Side-chain changes in an antibody Fv against a CP4-like integrase

The site on this CP4-like integrase from Enterobacteriaceae posed a problem of mixed chemistry. Positively charged arginines and lysines lay among aromatic and aliphatic side chains, spread over strands, helices and loops. An antibody had to cover the nonpolar surface while accommodating the charges and polar backbone beside it. All structures and binding effects described here were predicted by computation, not measured in a laboratory.

Target sequence: MKLNARQVDTAKPREKAYQLADGAGLYLEVVPSGSRYWRMKYRFNGKEKRMAFGVYPAVSLAQARALRNKAKKKLAEGIDPSFAKK

Starting antibody: VH: EVKLQESGGGLVQPGGSMKLSCVASGFTFTESWMSWVRQSPEKGLEWVAEIWNPFLDYATHYAESVKGKFIISRDDSKSRLYLQMNSLRAEDTGIYYCVLRDFEKYDQGYWGQGTSVTVSS VL: DIQLTQSPAFMAASPGEKVTITCSVSSSIQTSSLHWYQQKSETSPKPWIYGASHLASGVPVRFSGSGSGTSYSLTISSMEAEDAATYYCQQLGSTPYTFGGGTKLEIK

Backbone model:
């Protein structure tokens, strides 16, 4: 289920961290302090992995989706998107 | 355990240049956002610059007071953060801290011990 | 730029006294973006309170933080000698990531 900007902006902290999915591996993690982090779950070489895209609102929903697309393109090329390059 | 060790400070004349370095360990450097913060008696704590991780194309942001004369950079193969400081003025005097912004551990910031920069004639 | 104004700039408190330090923010920020640091002489600032109200690891429970929007505070319920330090607020919501001017807290 895709998020909308209102859901992201109004997400409230809970006693424990929780996740709001946008689909295709992208999700917003809401931590007890109220911080909201963009993360992506993906698989590489048979292992489940995750990576961080940054914090809302510095990284918007639209930017997070663009980063997911960039990461999925690297995966299609056989490259781990969390791998650093020079 | 996260460790940040700054170096490269010292005495420099006005108009001079200096390059600060920070060696990092104990976390995934390539996923981190890194920054420099300085402190002086006159101005207190002042954020200087940040650099994002490689996946975000090393996006950088600068305080207006240093834009155009300081350059933040990083070498992910060496887990090092740098600050090239040019056209130094007395107002740039202070202690410079390397600061990690770690999104896995609640964005609380991890600070090095600092390196002292004195711009004096 | 978002300006942070701390009040008071300086104060002294007797052991056991309640202390309140304020941080006024020039435009509304999210509470998750407001942080407090403690700095003692000759040391680097230490994370103290994050997200306006959450204590960093090792911070005594006599400390608390509160606030929202443009008004935030750090409170010590009962002053102890070890709490003498300079306290800074910072916003991490948008660049430039500005700091308050600090509050120097001394023990009487």
């Amino acid at each position: 289920m895709k998020l909308n900007a209102r859901q992201v902006d109004t997400a409230k902290p809970r006693e424990k961290a929780y996740q709001l999915a946008d689909g295709a591996g992208l999700y917003l993690e809401v931590v007890p302090s109220g911080s909201r982090y963009w993360r992506m779950k993906y698989r590489f070489n048979g292992k489940e992995k995750r990576m961080a895209f940054g914090v809302y609102p510095a990284v918007s929903l639209a930017q997070a989706r663009a980063l997911r697309n960039k990461a999925k393109k690297k995966l299609a090329e056989g490259i781990d998107p969390s791998f650093a390059k020079k | 355990e996260v460790k940040l060790q700054e170096s490269g400070g010292g005495l420099v004349q006005p108009g001079g240049s200096m390059k600060l370095s920070c060696v990092a360990s104990g976390f995934t450097f390539t996923e981190s956002w890194m920054s420099w913060v300085r402190q002086s008696p006159e101005k207190g704590l002042e954020w200087v610059a940040e650099i994002w991780n490689p996946f975000l194309d090393y996006a950088t942001h600068y305080a207006e007071s240093v834009k155009g004369k300081f350059i933040i950079s990083r070498d992910d193969s060496k887990s090092r953060l740098y600050l090239q400081m040019n056209s130094l003025r007395a107002e740039d005097t202070g202690i410079y801290y390397c600061v990690l912004r770690d999104f896995e551990k609640y964005d609380q910031g991890y600070w090095g011990q600092g390196t002292s920069v004195t711009v004096s004639s | 730029d978002i300006q942070l104004t701390q009040s008071p700039a300086f104060m002294a408190a007797s052991p056991g006294e309640k202390v309140t330090i304020t941080c006024s923010v020039s435009s509304s920020i999210q509470t998750s973006s407001l942080h407090w640091y403690q700095q003692k002489s000759e040391t680097s600032p230490k994370p103290w309170i994050y997200g306006a109200s959450h204590l960093a690891s090792g911070v005594p429970v006599r400390f608390s933080g509160s606030g929202s929007g443009t008004s935030y505070s750090l409170t010590i319920s009962s002053m102890e000698a070890e709490d003498a330090a300079t306290y800074y607020c910072q916003q991490l919501g948008s660049t430039p990531y500005t700091f308050g001017g600090g509050t120097k807290l001394e023990i009487k």

Numbering ran sequentially along each chain, without a standard antibody scheme. Each mutant was made from, and compared with, the best design so far, called the baseline.

Mutant 1. Heavy-chain threonine 30 to leucine, in CDR-H1, was combined with heavy-chain phenylalanine 55 to leucine, in CDR-H2. Predicted binding was weaker, and neither change was kept. The threonine had rested on target Ala84. The phenylalanine had packed against target Met51, Phe53, Leu67, Lys70, Ala71, Lys74 and Pro81, with a backbone hydrogen bond to Lys70. The mutant could not be placed reliably, and the two effects could not be separated.

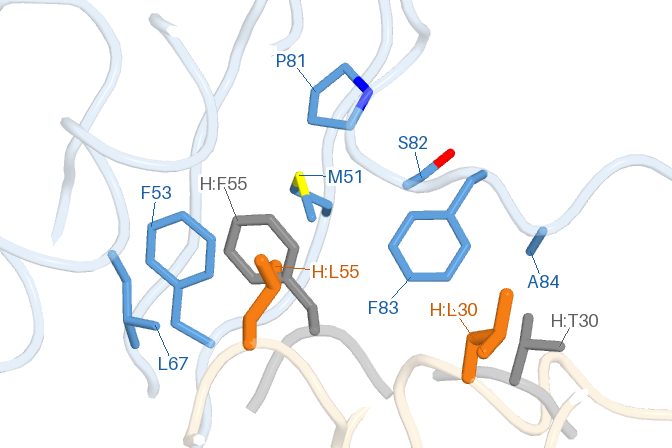
Heavy-chain threonine 30 to leucine and phenylalanine 55 to leucine near target Met51, Phe53, Leu67 and Ala84, with old side chains gray, new ones orange and target residues blue. Each close-up shows one of several predicted models, with close polar atoms joined by dashes; the description keeps to bonds found in a majority of the models.

Mutant 2. Heavy-chain arginine 101 to leucine, in CDR-H3, weakened predicted binding and was dropped. The arginine had only grazed target Val55, and the mutant's position on the target was uncertain. So slight a contact did not explain the loss, though the arginine may have supported its own loop.

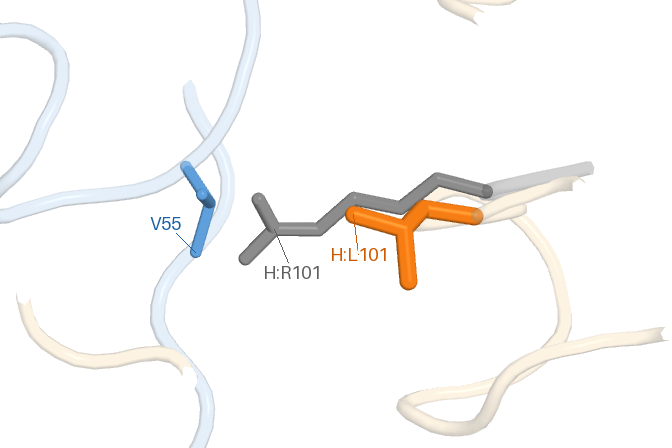
Heavy-chain arginine 101 to leucine, laid onto the earlier design's pose, beside target Val55.

Mutant 3. Heavy-chain phenylalanine 55 to valine left predicted binding about the same, so the baseline stood. Valine still touched the target's strand residues Met51 and Phe53, but lost Pro81 and the helix from Leu67 to Lys74, including the hydrogen bond. The shorter reach suited its size; the contacts did not explain why it cost so little.

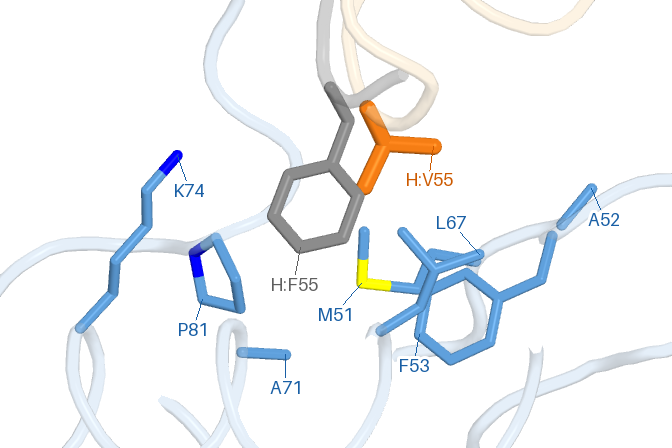
Heavy-chain phenylalanine 55 to valine among target Met51, Phe53, Leu67 and Pro81.

Mutant 4. Light-chain glutamine 30 to phenylalanine, in CDR-L1, gave stronger predicted binding and became the baseline. The glutamine had hydrogen-bonded to target Arg36, whereas the ring packed against target Asp9, Arg36, Tyr56 and Pro57. Aromatic faces pair well with arginine and proline, and this broader contact probably outweighed an exposed hydrogen bond that competed with water.

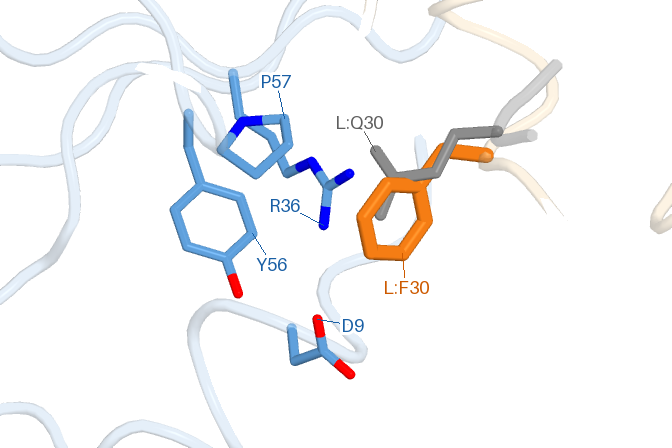
Light-chain glutamine 30 to phenylalanine with target Asp9, Arg36, Tyr56 and Pro57.

Mutant 5. With heavy-chain aspartate 107 to glycine, in CDR-H3, predicted binding was much weaker, and the change was discarded. The aspartate had hydrogen-bonded to target Ser35 and lain against Tyr37, both strand residues. No dependable arrangement emerged for the mutant. Removing the side chain plausibly gave up contact and loosened the loop as well.

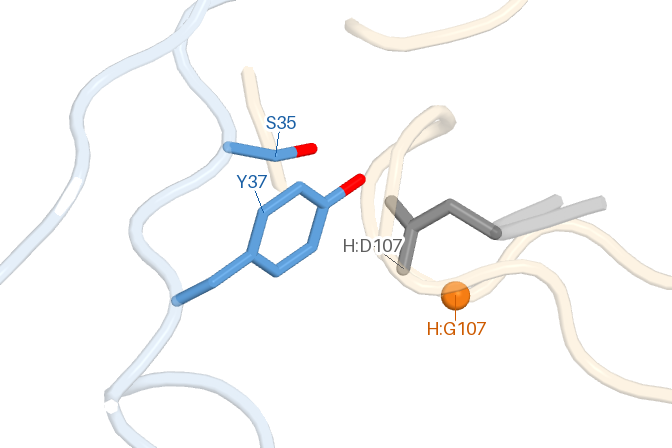
Heavy-chain aspartate 107 to glycine, laid onto the earlier design's pose, near target Ser35 and Tyr37.

Mutant 6. Heavy-chain leucine 56 to valine, in CDR-H2, made predicted binding far weaker and was not kept. The leucine had met target Leu67 on the helix, a good nonpolar match. The valine mutant's placement was unreliable, but a shorter side chain branched near the backbone may have fitted that spot poorly.

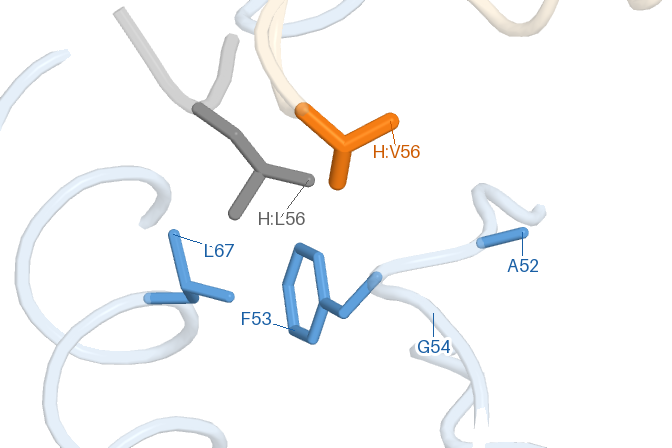
Heavy-chain leucine 56 to valine near target Phe53 and Leu67.

Mutant 7. Heavy-chain leucine 56 to tyrosine also led to much weaker predicted binding, leaving the baseline in place. A large, rigid ring replaced the side chain that had touched target Leu67, and the complex was not modelled with confidence. With both a smaller and a larger residue faring badly, the position appeared to need a particular fit.

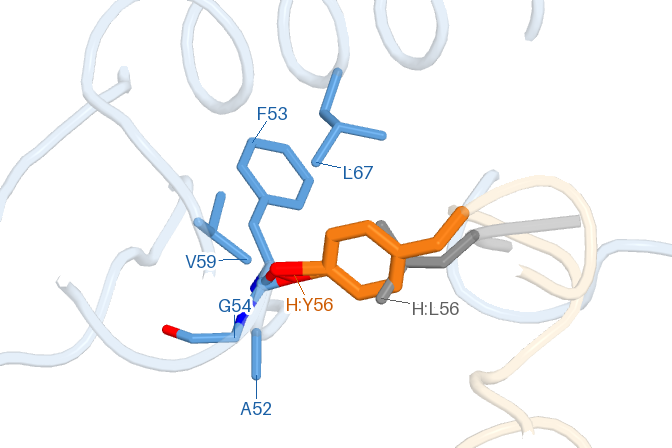
Heavy-chain leucine 56 to tyrosine near target Phe53, Val59 and Leu67.

Mutant 8. After heavy-chain aspartate 57 to tyrosine, in CDR-H2, predicted binding was far weaker, and the aspartate was retained. Its carboxylate had formed a salt bridge with target Lys70, which a neutral tyrosine could not reproduce. The mutant's orientation remained unresolved, so lost charge pairing was a likely cause, with added bulk another possibility.

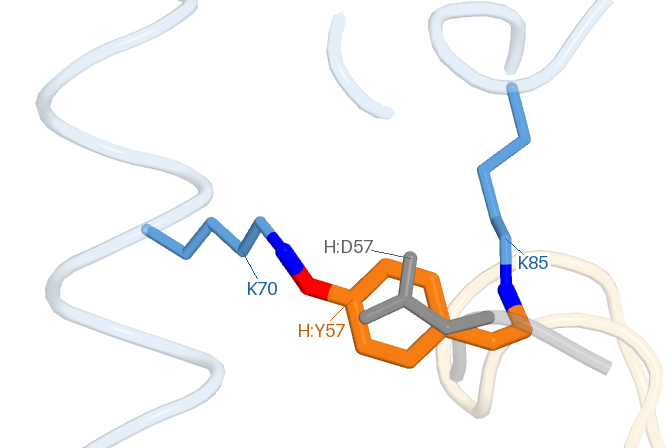
Heavy-chain aspartate 57 to tyrosine with target Lys70 and Lys85.

Mutant 9. Heavy-chain leucine 56 to isoleucine sharply weakened predicted binding and was set aside. Again no trustworthy model showed what became of the contact with target Leu67. Isoleucine matches leucine in size and is similarly nonpolar, so the changes at this position together pointed to shape or backbone preference as the requirement.

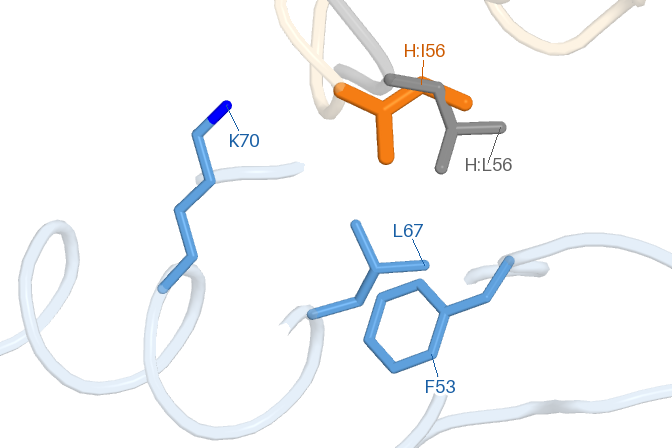
Heavy-chain leucine 56 to isoleucine near target Phe53, Leu67 and Lys70.

Mutant 10. For light-chain histidine 54 to tyrosine, in CDR-L2, predicted binding came out weaker, and the baseline held. The histidine had lain against the target loop at Pro32 and Ser33. The longer tyrosine may have been harder to accommodate there, although the mutant's placement was too uncertain to show this.

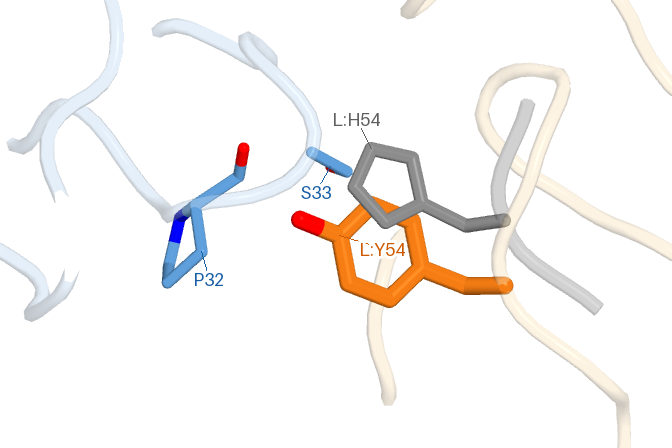
Heavy or light numbering aside, the close-up shows light-chain histidine 54 to tyrosine beside target Pro32 and Ser33.

Mutant 11. Heavy-chain glutamate 104 to glutamine was combined with heavy-chain tyrosine 106 to histidine, both in CDR-H3. Predicted binding was stronger, and both were carried forward. The glutamate's salt bridges with target Arg39 and Arg50 gave way to faint glutamine contacts with target Val31, Tyr37 and Arg39. The tyrosine had made no persistent contact, whereas the histidine formed a backbone hydrogen bond with target Tyr37. Heavy-chain Lys105 gained a backbone hydrogen bond to target Ser33, while heavy-chain Asp107 stopped packing on Tyr37. The loop seemed to have settled differently along the strand, but neither change could be credited alone.

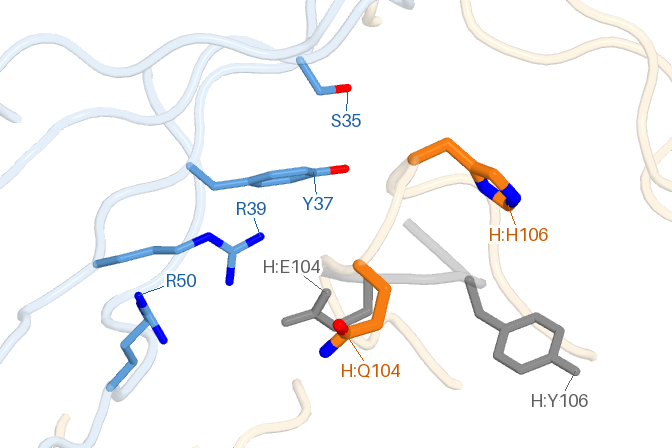
Heavy-chain glutamate 104 to glutamine and tyrosine 106 to histidine with target Ser35, Tyr37, Arg39 and Arg50.

Mutant 12. Heavy-chain phenylalanine 103 to leucine, in CDR-H3, strengthened predicted binding and joined the baseline. Leucine kept the packing on target Tyr37 and Val55, but in this model lacked the contact with Gly54 and the backbone hydrogen bond to Arg39. Heavy-chain Leu56 newly reached target Phe53. A smaller, more flexible nonpolar side chain may have let the neighboring loop seat better.

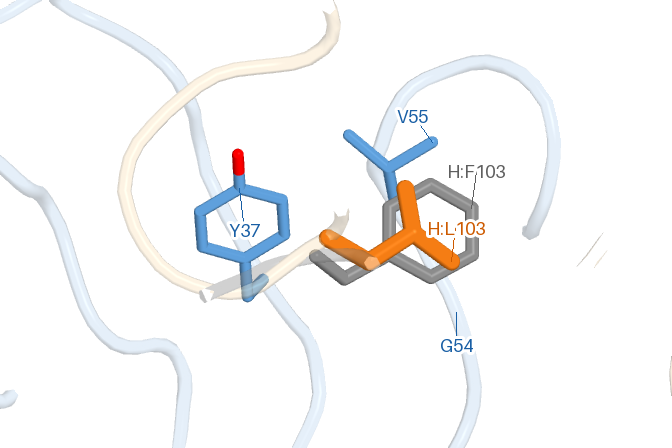
Heavy-chain phenylalanine 103 to leucine with target Tyr37, Gly54 and Val55.

Mutant 13. Heavy-chain asparagine 53 to leucine, in CDR-H2, gave far weaker predicted binding and was abandoned. Both residues merely brushed target Ala52, and the differences lay elsewhere. Heavy-chain Thr30 lost target Ala84, heavy-chain Trp52 lost target Ala58, and heavy-chain Lys105 lost its bond to target Ser33. Heavy-chain Leu103 gained target Gly54, and light-chain Phe30 gained target Tyr56. Asparagine often braces turns through hydrogen bonds that leucine cannot make, so altered loop shape was a plausible cause.

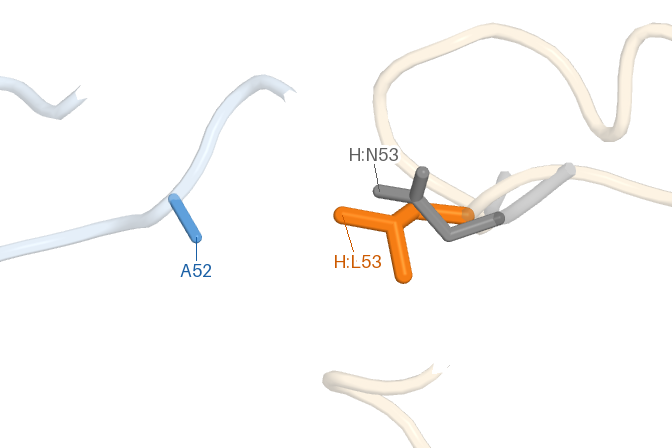
Heavy-chain asparagine 53 to leucine beside target Ala52.

Mutant 14. With heavy-chain glycine 109 to tyrosine, in CDR-H3, predicted binding grew stronger, and the change was adopted. Neither residue held any lasting contact with the target. However, heavy-chain Asp102 and Asp107 gained backbone hydrogen bonds to target Tyr37 and Ser35, respectively. A hydrogen bond from Asp107 to Tyr37 disappeared, as did the one from heavy-chain Lys105 to target Ser33. The benefit was presumably indirect, perhaps because replacing a flexible glycine steadied the loop.

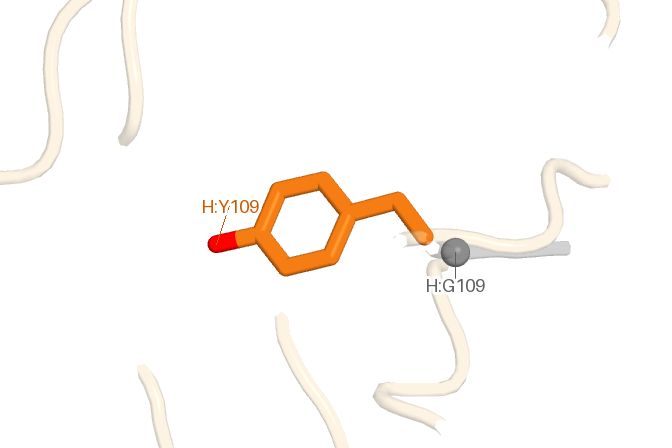
Heavy-chain glycine 109 to tyrosine, with no target residue close enough to be drawn.

Mutant 15. Heavy-chain phenylalanine 55 to tyrosine made predicted binding much weaker, so the baseline was unchanged. The phenylalanine's wide contact across target strand and helix, with its hydrogen bond to Lys70, was replaced by packing on only Met51 and Ser82. The added hydroxyl may have been hard to house in this largely nonpolar recess, displacing the ring.

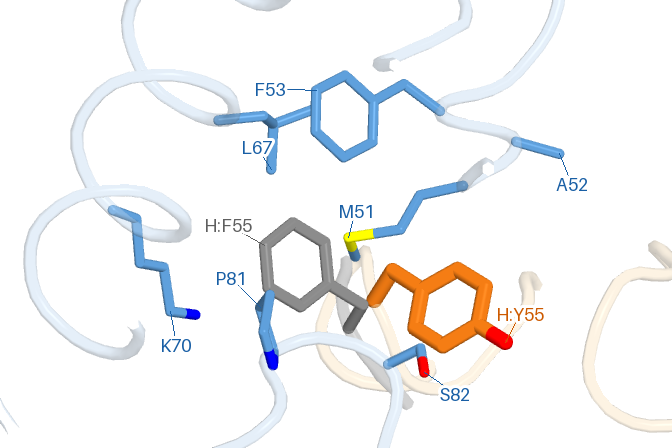
Heavy-chain phenylalanine 55 to tyrosine among target Met51, Phe53, Lys70 and Ser82.

Mutant 16. Heavy-chain proline 54 to tyrosine, in CDR-H2, made no clear difference to predicted binding and was not taken forward. The proline had no consistent target contact in the baseline. Tyrosine hydrogen-bonded to the backbone of target Pro81 and packed on Ala84, while heavy-chain Leu56 lost target Phe53. The gains and the loss may have cancelled.

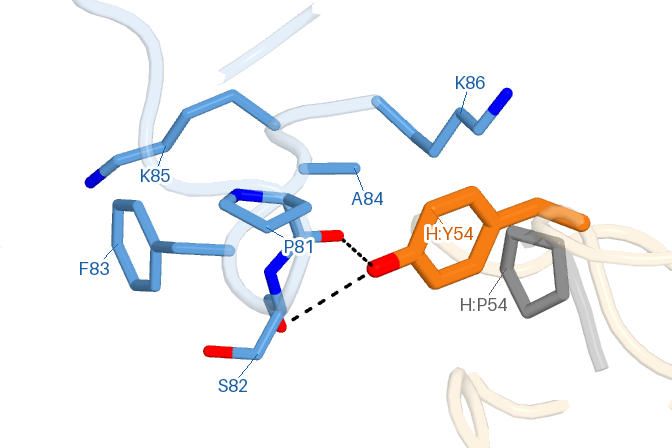
Heavy-chain proline 54 to tyrosine near target Pro81, Ser82 and Ala84.

Mutant 17. Heavy-chain phenylalanine 55 to leucine, now on its own, left predicted binding far weaker and was dropped. Leucine kept target Met51 and Phe53 but lost the helix and Pro81. Heavy-chain Leu56 also lost target Phe53, and heavy-chain Asp102 and Leu103 lost backbone hydrogen bonds to target Tyr37 and Arg39. Valine had retained the same direct contacts with no clear penalty, so losing the ring was not a full explanation. The wider disturbance, or the different baseline, may have mattered.

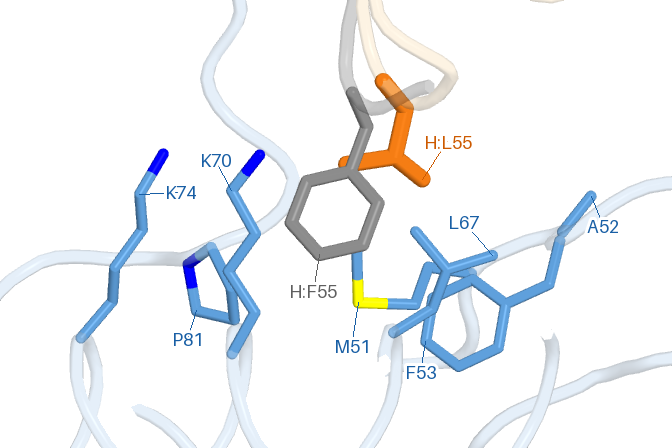
Heavy-chain phenylalanine 55 to leucine among target Met51, Phe53, Leu67 and Lys70.

The best design was mutant 14. It carried light-chain glutamine 30 to phenylalanine, with heavy-chain phenylalanine 103 to leucine, glutamate 104 to glutamine, tyrosine 106 to histidine and glycine 109 to tyrosine. Its predicted binding was far stronger than that of the starting antibody, although the interface was modelled with only moderate confidence.

Final antibody: VH: EVKLQESGGGLVQPGGSMKLSCVASGFTFTESWMSWVRQSPEKGLEWVAEIWNPFLDYATHYAESVKGKFIISRDDSKSRLYLQMNSLRAEDTGIYYCVLRDLQKHDQYYWGQGTSVTVSS VL: DIQLTQSPAFMAASPGEKVTITCSVSSSIFTSSLHWYQQKSETSPKPWIYGASHLASGVPVRFSGSGSGTSYSLTISSMEAEDAATYYCQQLGSTPYTFGGGTKLEIK

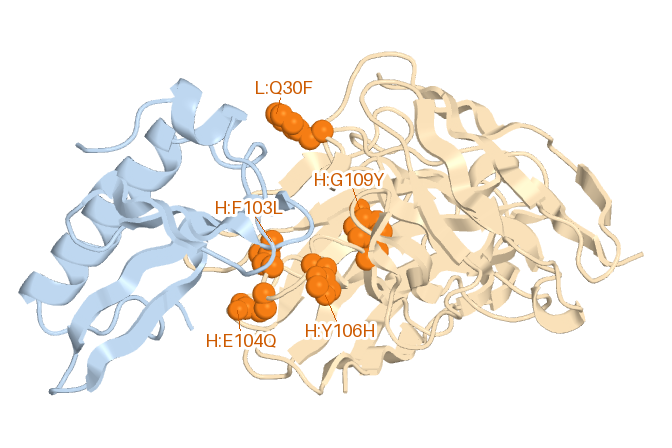
The whole final complex, with the target pale blue, the antibody pale orange and side chains that differ from the start shown as orange spheres.

Against the target's helix and adjacent strand, the predictions favored heavy-chain Phe55 for nonpolar packing, Leu56 against target Phe53 and Leu67, and the negative charge of heavy-chain Asp57 opposite target Lys70. Heavy-chain Trp33 and Trp52 covered target Ala58 and Val59, though neither was varied. On the light chain, the predictions favored an aromatic ring at position 30 against target Arg36, and histidine over tyrosine at position 54 beside target Ser33.

Along target Ser35, Tyr37 and Arg39, they favored a CDR-H3 that made backbone hydrogen bonds, in the final model through heavy-chain Asp102, Leu103, Gln104, His106 and Asp107. Leucine suited position 103, glutamine and histidine suited 104 and 106 as a pair, and tyrosine helped at 109 without steady contact. The salt bridges to target Arg39 and Arg50 were dispensable in that combination.

On the heavy chain, the predictions argued against tyrosine or leucine at 55, valine, isoleucine or tyrosine at 56, tyrosine at 57 and glycine at 107. They also disfavored leucine in place of Asn53 or Arg101, residues that hardly touched the target but may have held the binding loops in shape.